Client: The target is a ribosomal protein eL8/eL30/eS12/Gadd45 domain-containing protein from the TACK group.

Target sequence: MKILNKSQIEGFLSQVVKKGKIIYGTNEVLEELKGSKAVIVSQSIKPNVRQKLYRDCKKNSIPIIEYDGSSIELGRAIGKNFRISVLSIKSTGGYDLKEILPEVKS

Starting antibody Fv, each chain numbered sequentially: VH: QVQLVQSGAEVKKPGASVKVSCKASGYNFLDYSIHWVRQAPGQGLEWMGYIDIEDGDAEYNQKFKDRVTMTRDTSTSTVYMELSSLRSEDTAVYYCARAVNLGLTFDYWGQGTLVTVSS VL: DVVMTQSPLSLPVTLGQPASISCRSSQSVEFYYGTAYLHWFQQRPGQSPRRLIYKASNRASGVPDRFSGSGSGTDFTLKISRVEAEDVGVYYCSQGLYYPPTFGGGTKVEIK

This is the structural model for those sequences.
């Protein structure tokens, strides 16, 4: 089982920002959820937003990655100076997503 | 070090309101929400609601939605919970707690505020 | 709402002996990848609750290693490998997968 820390997720995001495609923001992510490769969620997400997001991701078989940092830290990880509570990876730009996904419990 | 310091005990009559404060220190106040949990004497823990500190939005347990209001003052790092139309069954210790919302877990708790409602 | 049922309600224990507390949820509190949003809190007499275990098996900072959590799905256990006098109090489980979060009814641990 691979367990990624905060820095490993940040390192992955710095690469995806350069060569991939990221959508951020609750409404934006939910509106374009289909086709997402994974969704990254910060510790600061509002509980009712988290509930809706988790339900919709499960329905669409989209992996969720829990980021162990605040929304301001997640924003910084993709080069923004504002809070981002949730983002979606639409394209990795060639990076292997499996390296940051939690293992499925067997 | 994280601290949540609550206002002192209150004695109220039925029909009155109470407003409990919770002052946060030792962390970035805007980065976490504050939840309120109460405990009637000899009873378990009952979640009442939360407030998002950044935008001031609050969500309440359906049981309390018509009687509870949560607010915050970012300039003093303080949250408030007001419960109106008090009844004797509202006699409880009221806790504020800092939450990690992703897992809905409460990592630091205030010392509690006893509110006694008696005729 | 998800109902959390603890057993036993009262647990008299002998100092130095193990103790085990059960928590059962009315529906699974696991999500993708088997992450369980099940947490344990300790409330010593006259004190606020303190977090012991989060996400079923992770000890909170400063919690002694005699405390451990395990379980999956709907069935979870808190174990104290060797009960000490300071472990007296009430233990609560909670779930955080479904909104609203809910607590078990508590298990009172006493020294007999």
């Amino acid at each position: 089982m691979k367990i990624l820390n905060k820095s490993q997720i940040e390192g992955f995001l710095s690469q995806v920002v350069k060569k991939g495609k990221i959508i951020y923001g609750t409404n934006e992510v939910l509106e374009e959820l289909k086709g997402s490769k994974a969704v990254i969620v910060s510790q600061s997400i509002k509980p009712n937003v988290r509930q809706k997001l988790y339900r919709d991701c499960k329905k669409n078989s989209i992996p969720i990655i829990e980021y162990d940092g605040s929304s301001i830290e997640l924003g910084r990880a993709i080069g923004k100076n504002f809070r981002i509570s949730v983002l979606s990876i639409k394209s990795t730009g060639g990076y292997d997503l499996k390296e940051i996904l939690p293992e499925v419990k067997s | 070090q994280v601290q949540l310091v609550q206002s002192g005990a209150e004695v109220k009559k039925p029909g009155a309101s109470v407003k409990v404060s919770c002052k946060a220190s030792g962390y970035n106040f805007l980065d976490y929400s504050i939840h309120w949990v109460r405990q009637a004497p000899g009873q378990g823990l009952e979640w009442m609601g939360y407030i998002d500190i950044e935008d001031g939005d609050a969500e309440y347990n359906q049981k309390f939605k018509d009687r509870v209001t949560m607010t915050r003052d970012t300039s003093t790092s303080t949250v408030y919970m007001e419960l109106s139309s008090l009844r004797s069954e509202d006699t409880a210790v009221y806790y504020c707690a800092r939450a990690v919302n992703l897992g809905l877990t409460f990592d630091y708790w205030g010392q509690g505020t006893l509110v006694t409602v008696s005729s | 709402d998800v109902v959390m049922t603890q057993s036993p309600l009262s647990l008299p224990v002998t100092l130095g002996q193990p103790a085990s507390i059960s928590c059962r949820s009315s529906q699974s509190v696991e999500f993708y990848y088997g992450t369980a949003y099940l947490h344990w809190f300790q409330q010593r007499p006259g004190q606020s609750p303190r977090r012991l275990i989060y996400k079923a098996s992770n000890r909170a900072s400063g919690v002694p290693d005699r405390f451990s959590g395990s379980g999956s799905g709907t069935d979870f256990t808190l174990k104290i490998s060797r009960v000490e006098a300071e472990d007296v109090g009430v233990y609560y489980c909670s779930q955080g997968l479904y909104y609203p979060p809910t607590f078990g009814g508590g298990t009172k641990v006493e020294i007999k």

Consultant: All structures and binding effects discussed here are predicted by computer, not measured in a laboratory.

Client: Which direction does predicted affinity move with HC Tyr32→Arg?

Consultant: Upward. HC and LC mark the binder's heavy and light chains; unmarked residues are the target's. In CDR-H1, HC Tyr32 has no steady contact, and arginine only grazes Gln43. Nearby, HC Asn101 gains a backbone hydrogen bond to Arg50 while other contacts slip away, so the cause of the gain is unclear. This variant becomes the parent.

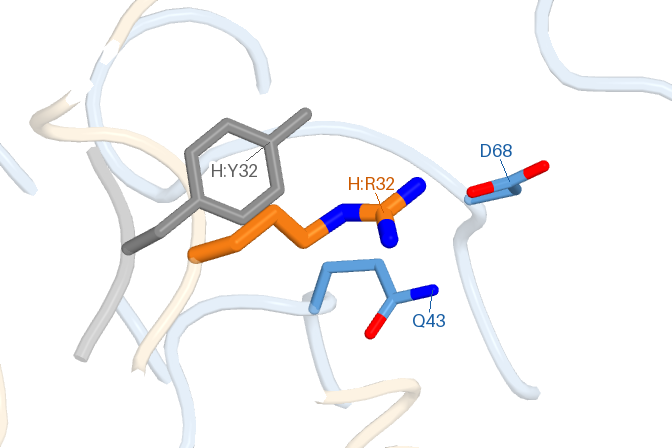
HC Tyr32→Arg near Gln43 and Asp68, with the old side chain gray, the new one orange and target residues blue. Only one of the repeated predictions is pictured each time, with dashes for its possible hydrogen bonds; the text follows the consensus of the predictions, so the two can differ.

Client: Does HC Leu104→Phe render the binder less effective?

Consultant: Yes, far less effective, by prediction. HC Leu104, in CDR-H3, rests against Pro47. With phenylalanine, the complex has no reliable modelled arrangement. The rigid ring may be too bulky for that spot.

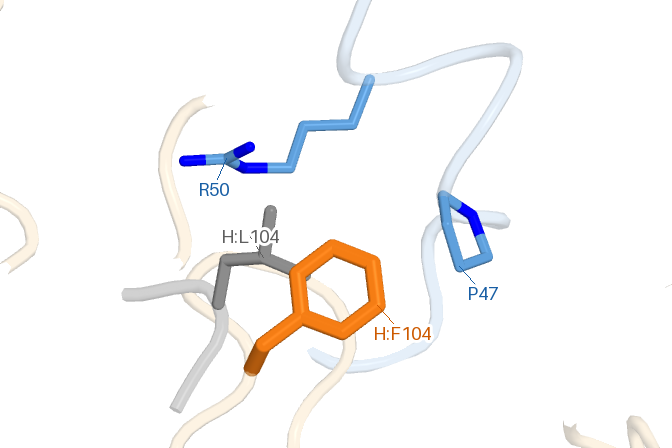
HC Leu104→Phe beside Pro47 and Arg50.

Client: LC Tyr32→Ala: keep or toss?

Consultant: Toss; predicted binding worsens. This CDR-L1 tyrosine lies against Lys58 and hydrogen-bonds to the backbone of Ile62. Alanine holds neither contact, which suggests the position needs enough length to reach the target.

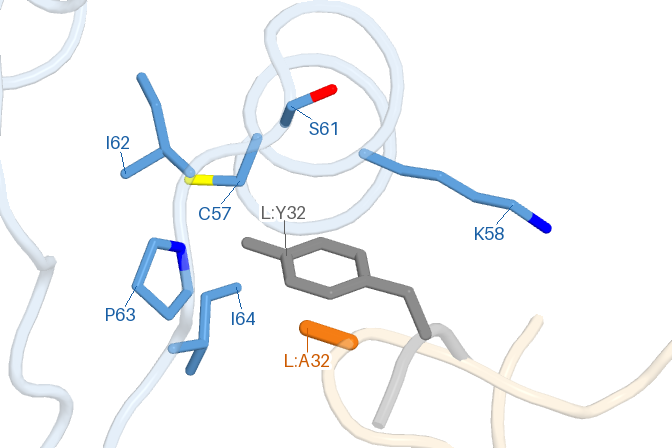
LC Tyr32→Ala near Lys58, Ile62, Pro63 and Ile64.

Client: Assuming the LC Tyr37→Glu variant were built, would it beat the parent?

Consultant: Probably not; it is predicted to fall far short. LC Tyr37, in CDR-L1, both touches and hydrogen-bonds to Glu66. The variant yields no trustworthy binding geometry. Plausibly, trading a hydrogen-bond donor for a negative charge repels Glu66.

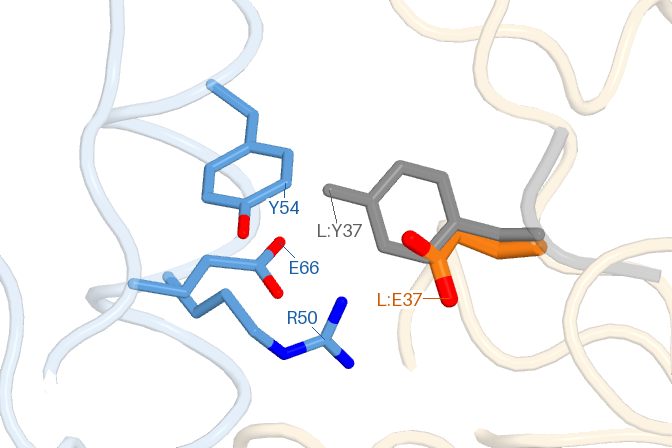
LC Tyr37→Glu with Arg50, Tyr54 and Glu66.

Client: What is the expected affinity change for HC Leu102→Ile?

Consultant: None to speak of. Both side chains nestle against Val41, Ser42, Gln43 and Glu66, and the backbone keeps its hydrogen bond to Arg50, though it loses one to Gln43. This CDR-H3 site seems to accept either aliphatic shape at this size. The parent keeps leucine.

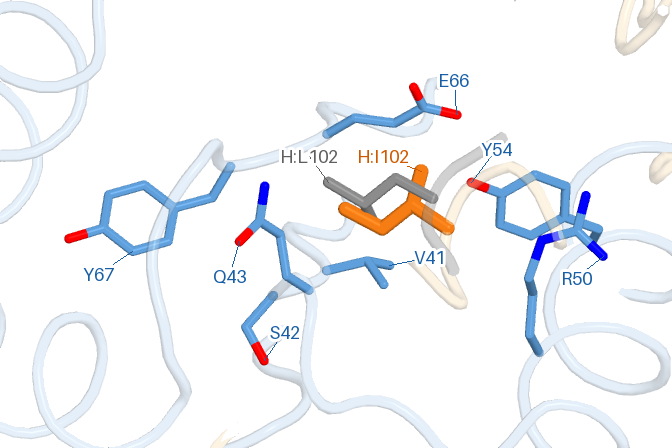
HC Leu102→Ile among Val41, Ser42, Gln43, Arg50 and Glu66.

Client: Which way does predicted affinity go with LC Phe31→Asn?

Consultant: Downward. The CDR-L1 phenylalanine covers Tyr54, Lys58 and Ile64, where a helix meets a strand. Asparagine merely brushes Tyr54 and Glu66, and neighboring LC Tyr32 loses Lys58. A small polar group probably cannot replace a ring on this largely nonpolar patch, so phenylalanine stays.

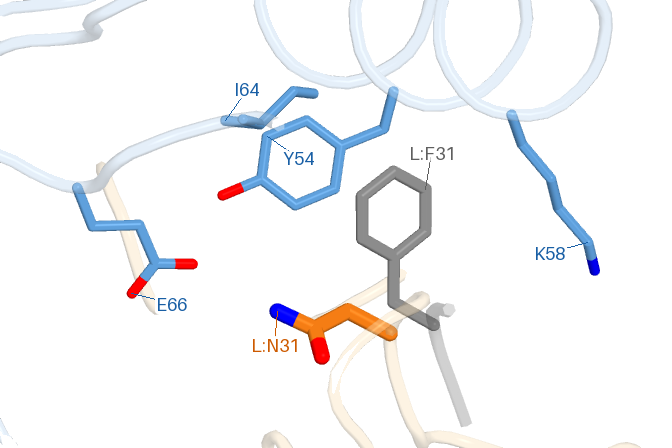
LC Phe31→Asn facing Tyr54, Lys58, Ile64 and Glu66.

Client: Does HC Glu54→Asp make the binder less effective?

Consultant: No; it is predicted to be about equally effective. The shorter CDR-H2 side chain stops lying against Arg83 but preserves the salt bridge with it. The extra length apparently adds little, and the parent is unchanged.

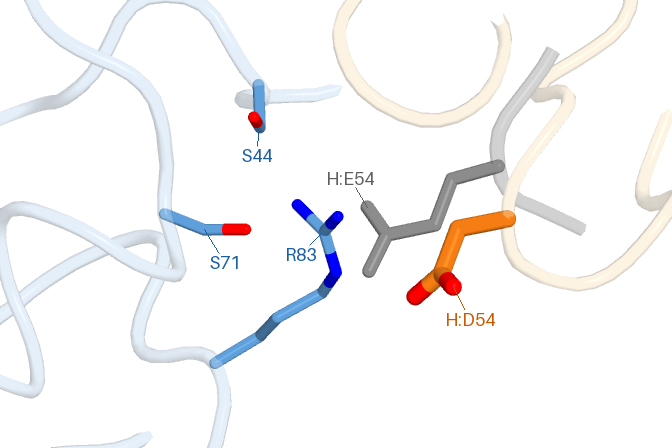
HC Glu54→Asp near Ser44, Ser71 and Arg83.

Client: Keep or toss LC Gly96→Gln, binding-wise?

Consultant: Toss; computed binding worsens sharply. LC Gly96, in CDR-L3, hydrogen-bonds to Arg50 through its backbone. With glutamine, no dependable complex emerges. A side chain here may crowd neighboring loops or disfavor a backbone shape that glycine allows.

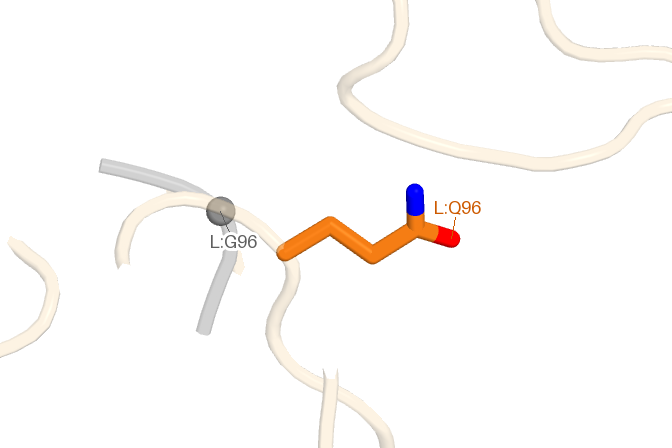
LC Gly96→Gln, with no target residue close enough to be drawn.

Client: If HC Leu104→Lys were built, would it outdo the parent?

Consultant: Probably not; the prediction puts it far behind. Where leucine meets Pro47, lysine leaves the binding arrangement uncertain. A positive charge may be unwelcome so near Arg50. Taken with phenylalanine, this suggests the site wants both nonpolar character and modest size.

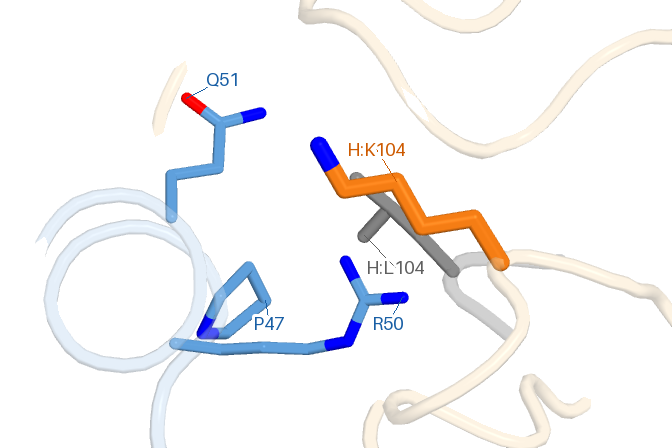
HC Leu104→Lys near Pro47, Arg50 and Gln51.

Client: What affinity change is expected for LC Tyr37→Trp?

Consultant: A large decrease, with no convincing placement on the target. Tryptophan is aromatic and can donate a hydrogen bond, but it is wider and its donor sits elsewhere. Since glutamate also fares badly, tyrosine's particular shape and hydroxyl position against Glu66 probably matter.

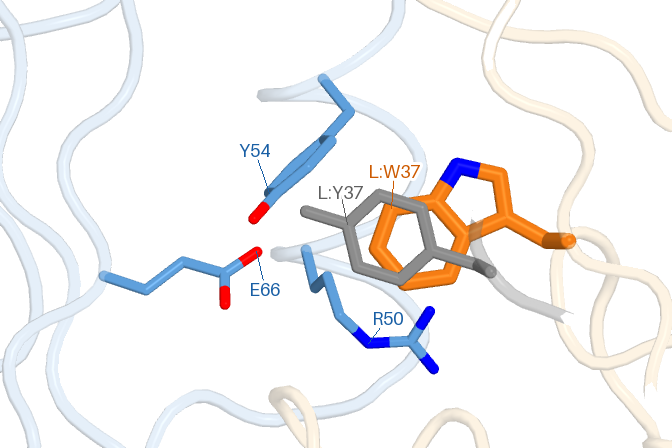
LC Tyr37→Trp with Arg50, Tyr54 and Glu66.

Client: Where does predicted affinity head with LC Lys55→Tyr?

Consultant: Downward. The CDR-L2 lysine forms a salt bridge with Glu66. Tyrosine offers a neutral hydrogen bond instead and adds contacts with Met1 and Ile3. That extra surface apparently fails to repay the lost charge pairing, so lysine stays.

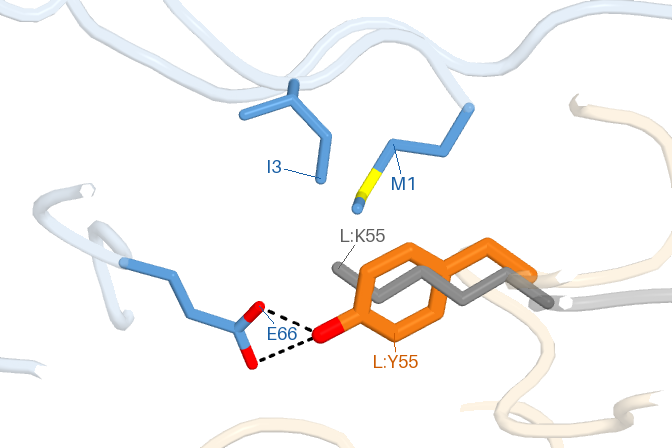
LC Lys55→Tyr near Met1, Ile3 and Glu66.

Client: Does LC Asn58→Asp leave the binder less effective?

Consultant: No; about equally effective in the prediction. Neither residue at this CDR-L2 position touches the target consistently, so the new charge finds no steady partner. LC Tyr37 loses some contact with Glu66 without evident cost. The parent stands.

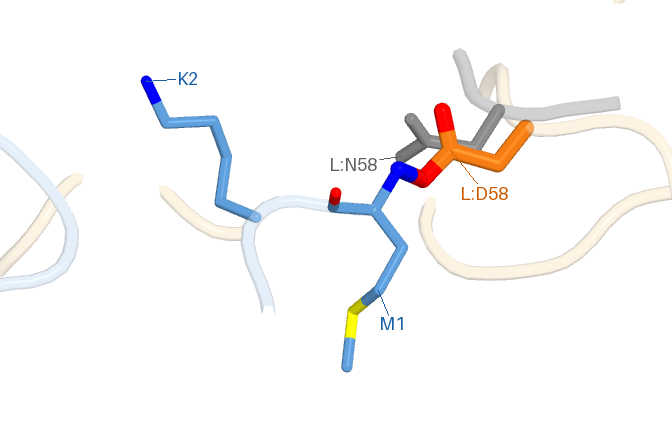
LC Asn58→Asp near Met1 and Lys2.

Client: HC Val100→Asn: keep or toss?

Consultant: Keep; predicted binding improves greatly. In CDR-H3, valine hardly reaches Gln43, whereas asparagine settles against it and hydrogen-bonds to Asp68. HC Arg32 also gains a hydrogen bond to Gln43, and HC Asn101 pairs with Gln43 backbone to backbone. An amide seems to suit this polar patch, offering bonds that valine's side chain cannot make. This is the new parent, carrying HC Arg32 too.

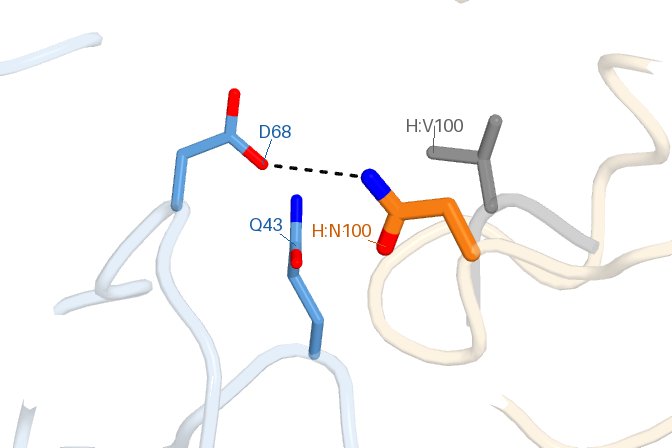
HC Val100→Asn beside Gln43 and Asp68.

Client: Would an HC Leu102→Phe variant beat that parent?

Consultant: Probably not; it is expected to fall far short. Phenylalanine retains leucine's contacts and adds Tyr67, but the hydrogen bonds from HC Asn100 to Asp68 and from HC Arg32 to Gln43 disappear. Given that isoleucine is tolerated, the larger ring likely disturbs the surrounding polar network.

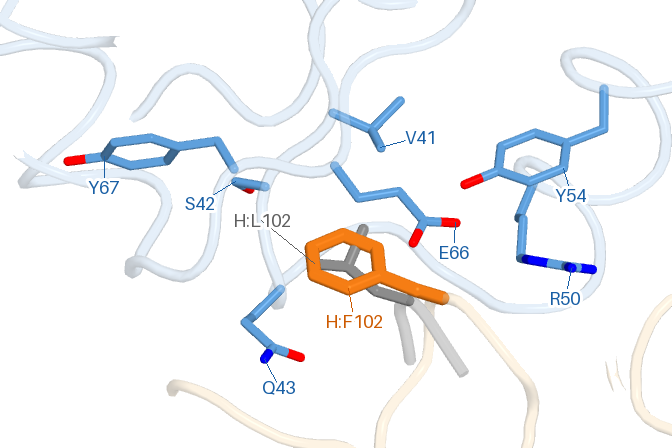
HC Leu102→Phe among Val41, Ser42, Gln43, Glu66 and Tyr67.

Client: What is the expected affinity change for LC Tyr32→Gln?

Consultant: An increase. Glutamine gives up tyrosine's contact with Lys58, but hydrogen-bonds to the backbones of both Ile62 and Ile64 and lies against Pro63. Its amide can both donate and accept, which suits exposed backbone. Together with alanine, this points to reach and hydrogen bonding rather than a ring. The swap joins the two HC swaps in the parent.

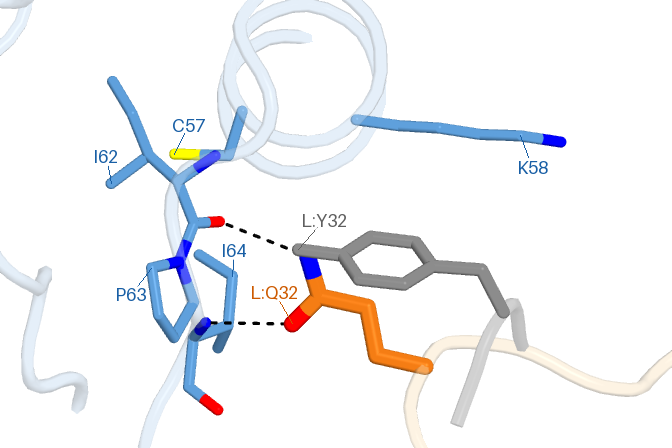
LC Tyr32→Gln beside Lys58, Ile62, Pro63 and Ile64.

Client: Which direction does computed affinity take with HC Asp31→His?

Consultant: Downward. The CDR-H1 aspartate touches Ser70 and forms a salt bridge with Arg83. Histidine keeps Ser70, adds Glu73 and bonds to Ser44 through its backbone, but loses the bridge. HC Asp52 and HC Asp55 pair with Arg83 instead, while HC Tyr50 loses its hydrogen bond to Asn48 and HC Asn100 leaves Gln43. The original charge pair may help position these loops, and aspartate stays.

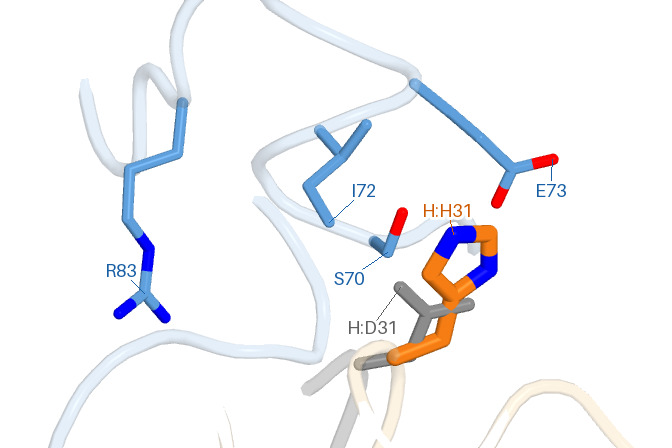
HC Asp31→His near Ser70, Glu73 and Arg83.

Client: Does LC Phe31→Tyr render the binder less effective?

Consultant: No; predicted binding is about the same. Tyrosine preserves the ring's contacts with Tyr54 and Ile64, touches Lys58 and hydrogen-bonds to the backbone of Tyr54. Those additions bring no clear benefit, so the ring itself seems to be what counts. The parent keeps phenylalanine.

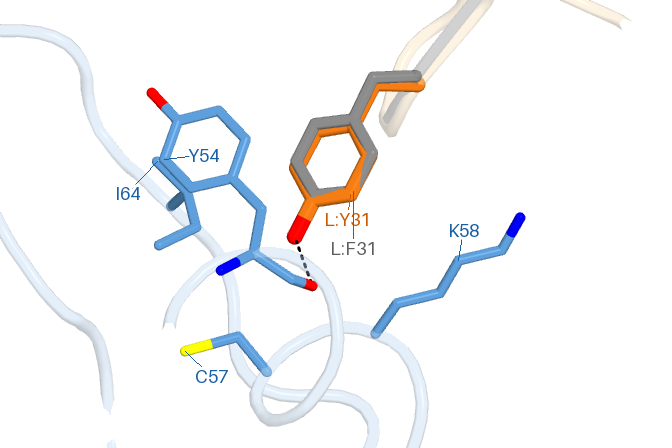
LC Phe31→Tyr facing Tyr54, Lys58 and Ile64.

Client: Which design comes out best overall?

Consultant: The one carrying HC Tyr32→Arg + HC Val100→Asn + LC Tyr32→Gln. It is predicted to bind far better than the starting design, and its interface is modelled with confidence.

Final sequence: VH: QVQLVQSGAEVKKPGASVKVSCKASGYNFLDRSIHWVRQAPGQGLEWMGYIDIEDGDAEYNQKFKDRVTMTRDTSTSTVYMELSSLRSEDTAVYYCARANNLGLTFDYWGQGTLVTVSS VL: DVVMTQSPLSLPVTLGQPASISCRSSQSVEFQYGTAYLHWFQQRPGQSPRRLIYKASNRASGVPDRFSGSGSGTDFTLKISRVEAEDVGVYYCSQGLYYPPTFGGGTKVEIK

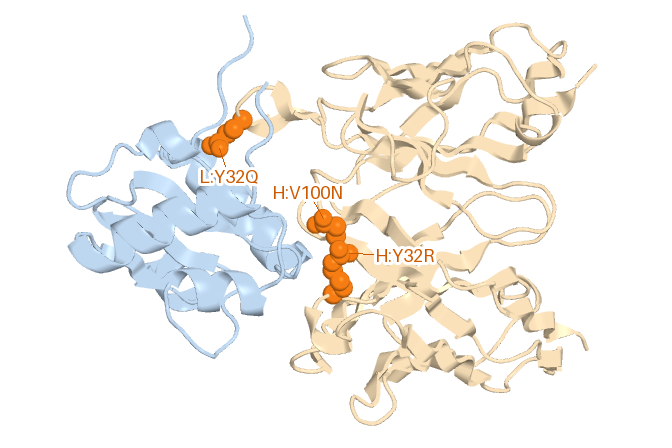
The whole final complex, with the target pale blue, the binder pale orange and the changed side chains as orange spheres.

Client: So what does this target want from a binder?

Consultant: The predictions favor amides where polar partners lie within reach: HC Asn100 at Gln43 and Asp68, supported by HC Arg32 at Gln43, and LC Gln32 along the backbone of Ile62 and Ile64. They favor medium aliphatic side chains in CDR-H3, with leucine or isoleucine at HC 102 and leucine at HC 104 against Pro47, and an aromatic ring at LC 31 over Tyr54 and Ile64.

Glu66 is best served by LC Tyr37 and LC Lys55, Arg83 by HC Asp31, and Arg50 by backbone hydrogen bonds, including that of LC Gly96. HC Asp55 and HC Asp57 pair with Lys46, though no variant tests them. HC 54 accepts either acid, and LC 58 asparagine or aspartate.

The predictions argue against phenylalanine at HC 102 or HC 104, lysine at HC 104, glutamine at LC 96, replacing LC Tyr37, shrinking LC 31 to asparagine or LC 32 to alanine, and trading the salt bridges of HC Asp31 or LC Lys55 for extra surface contact.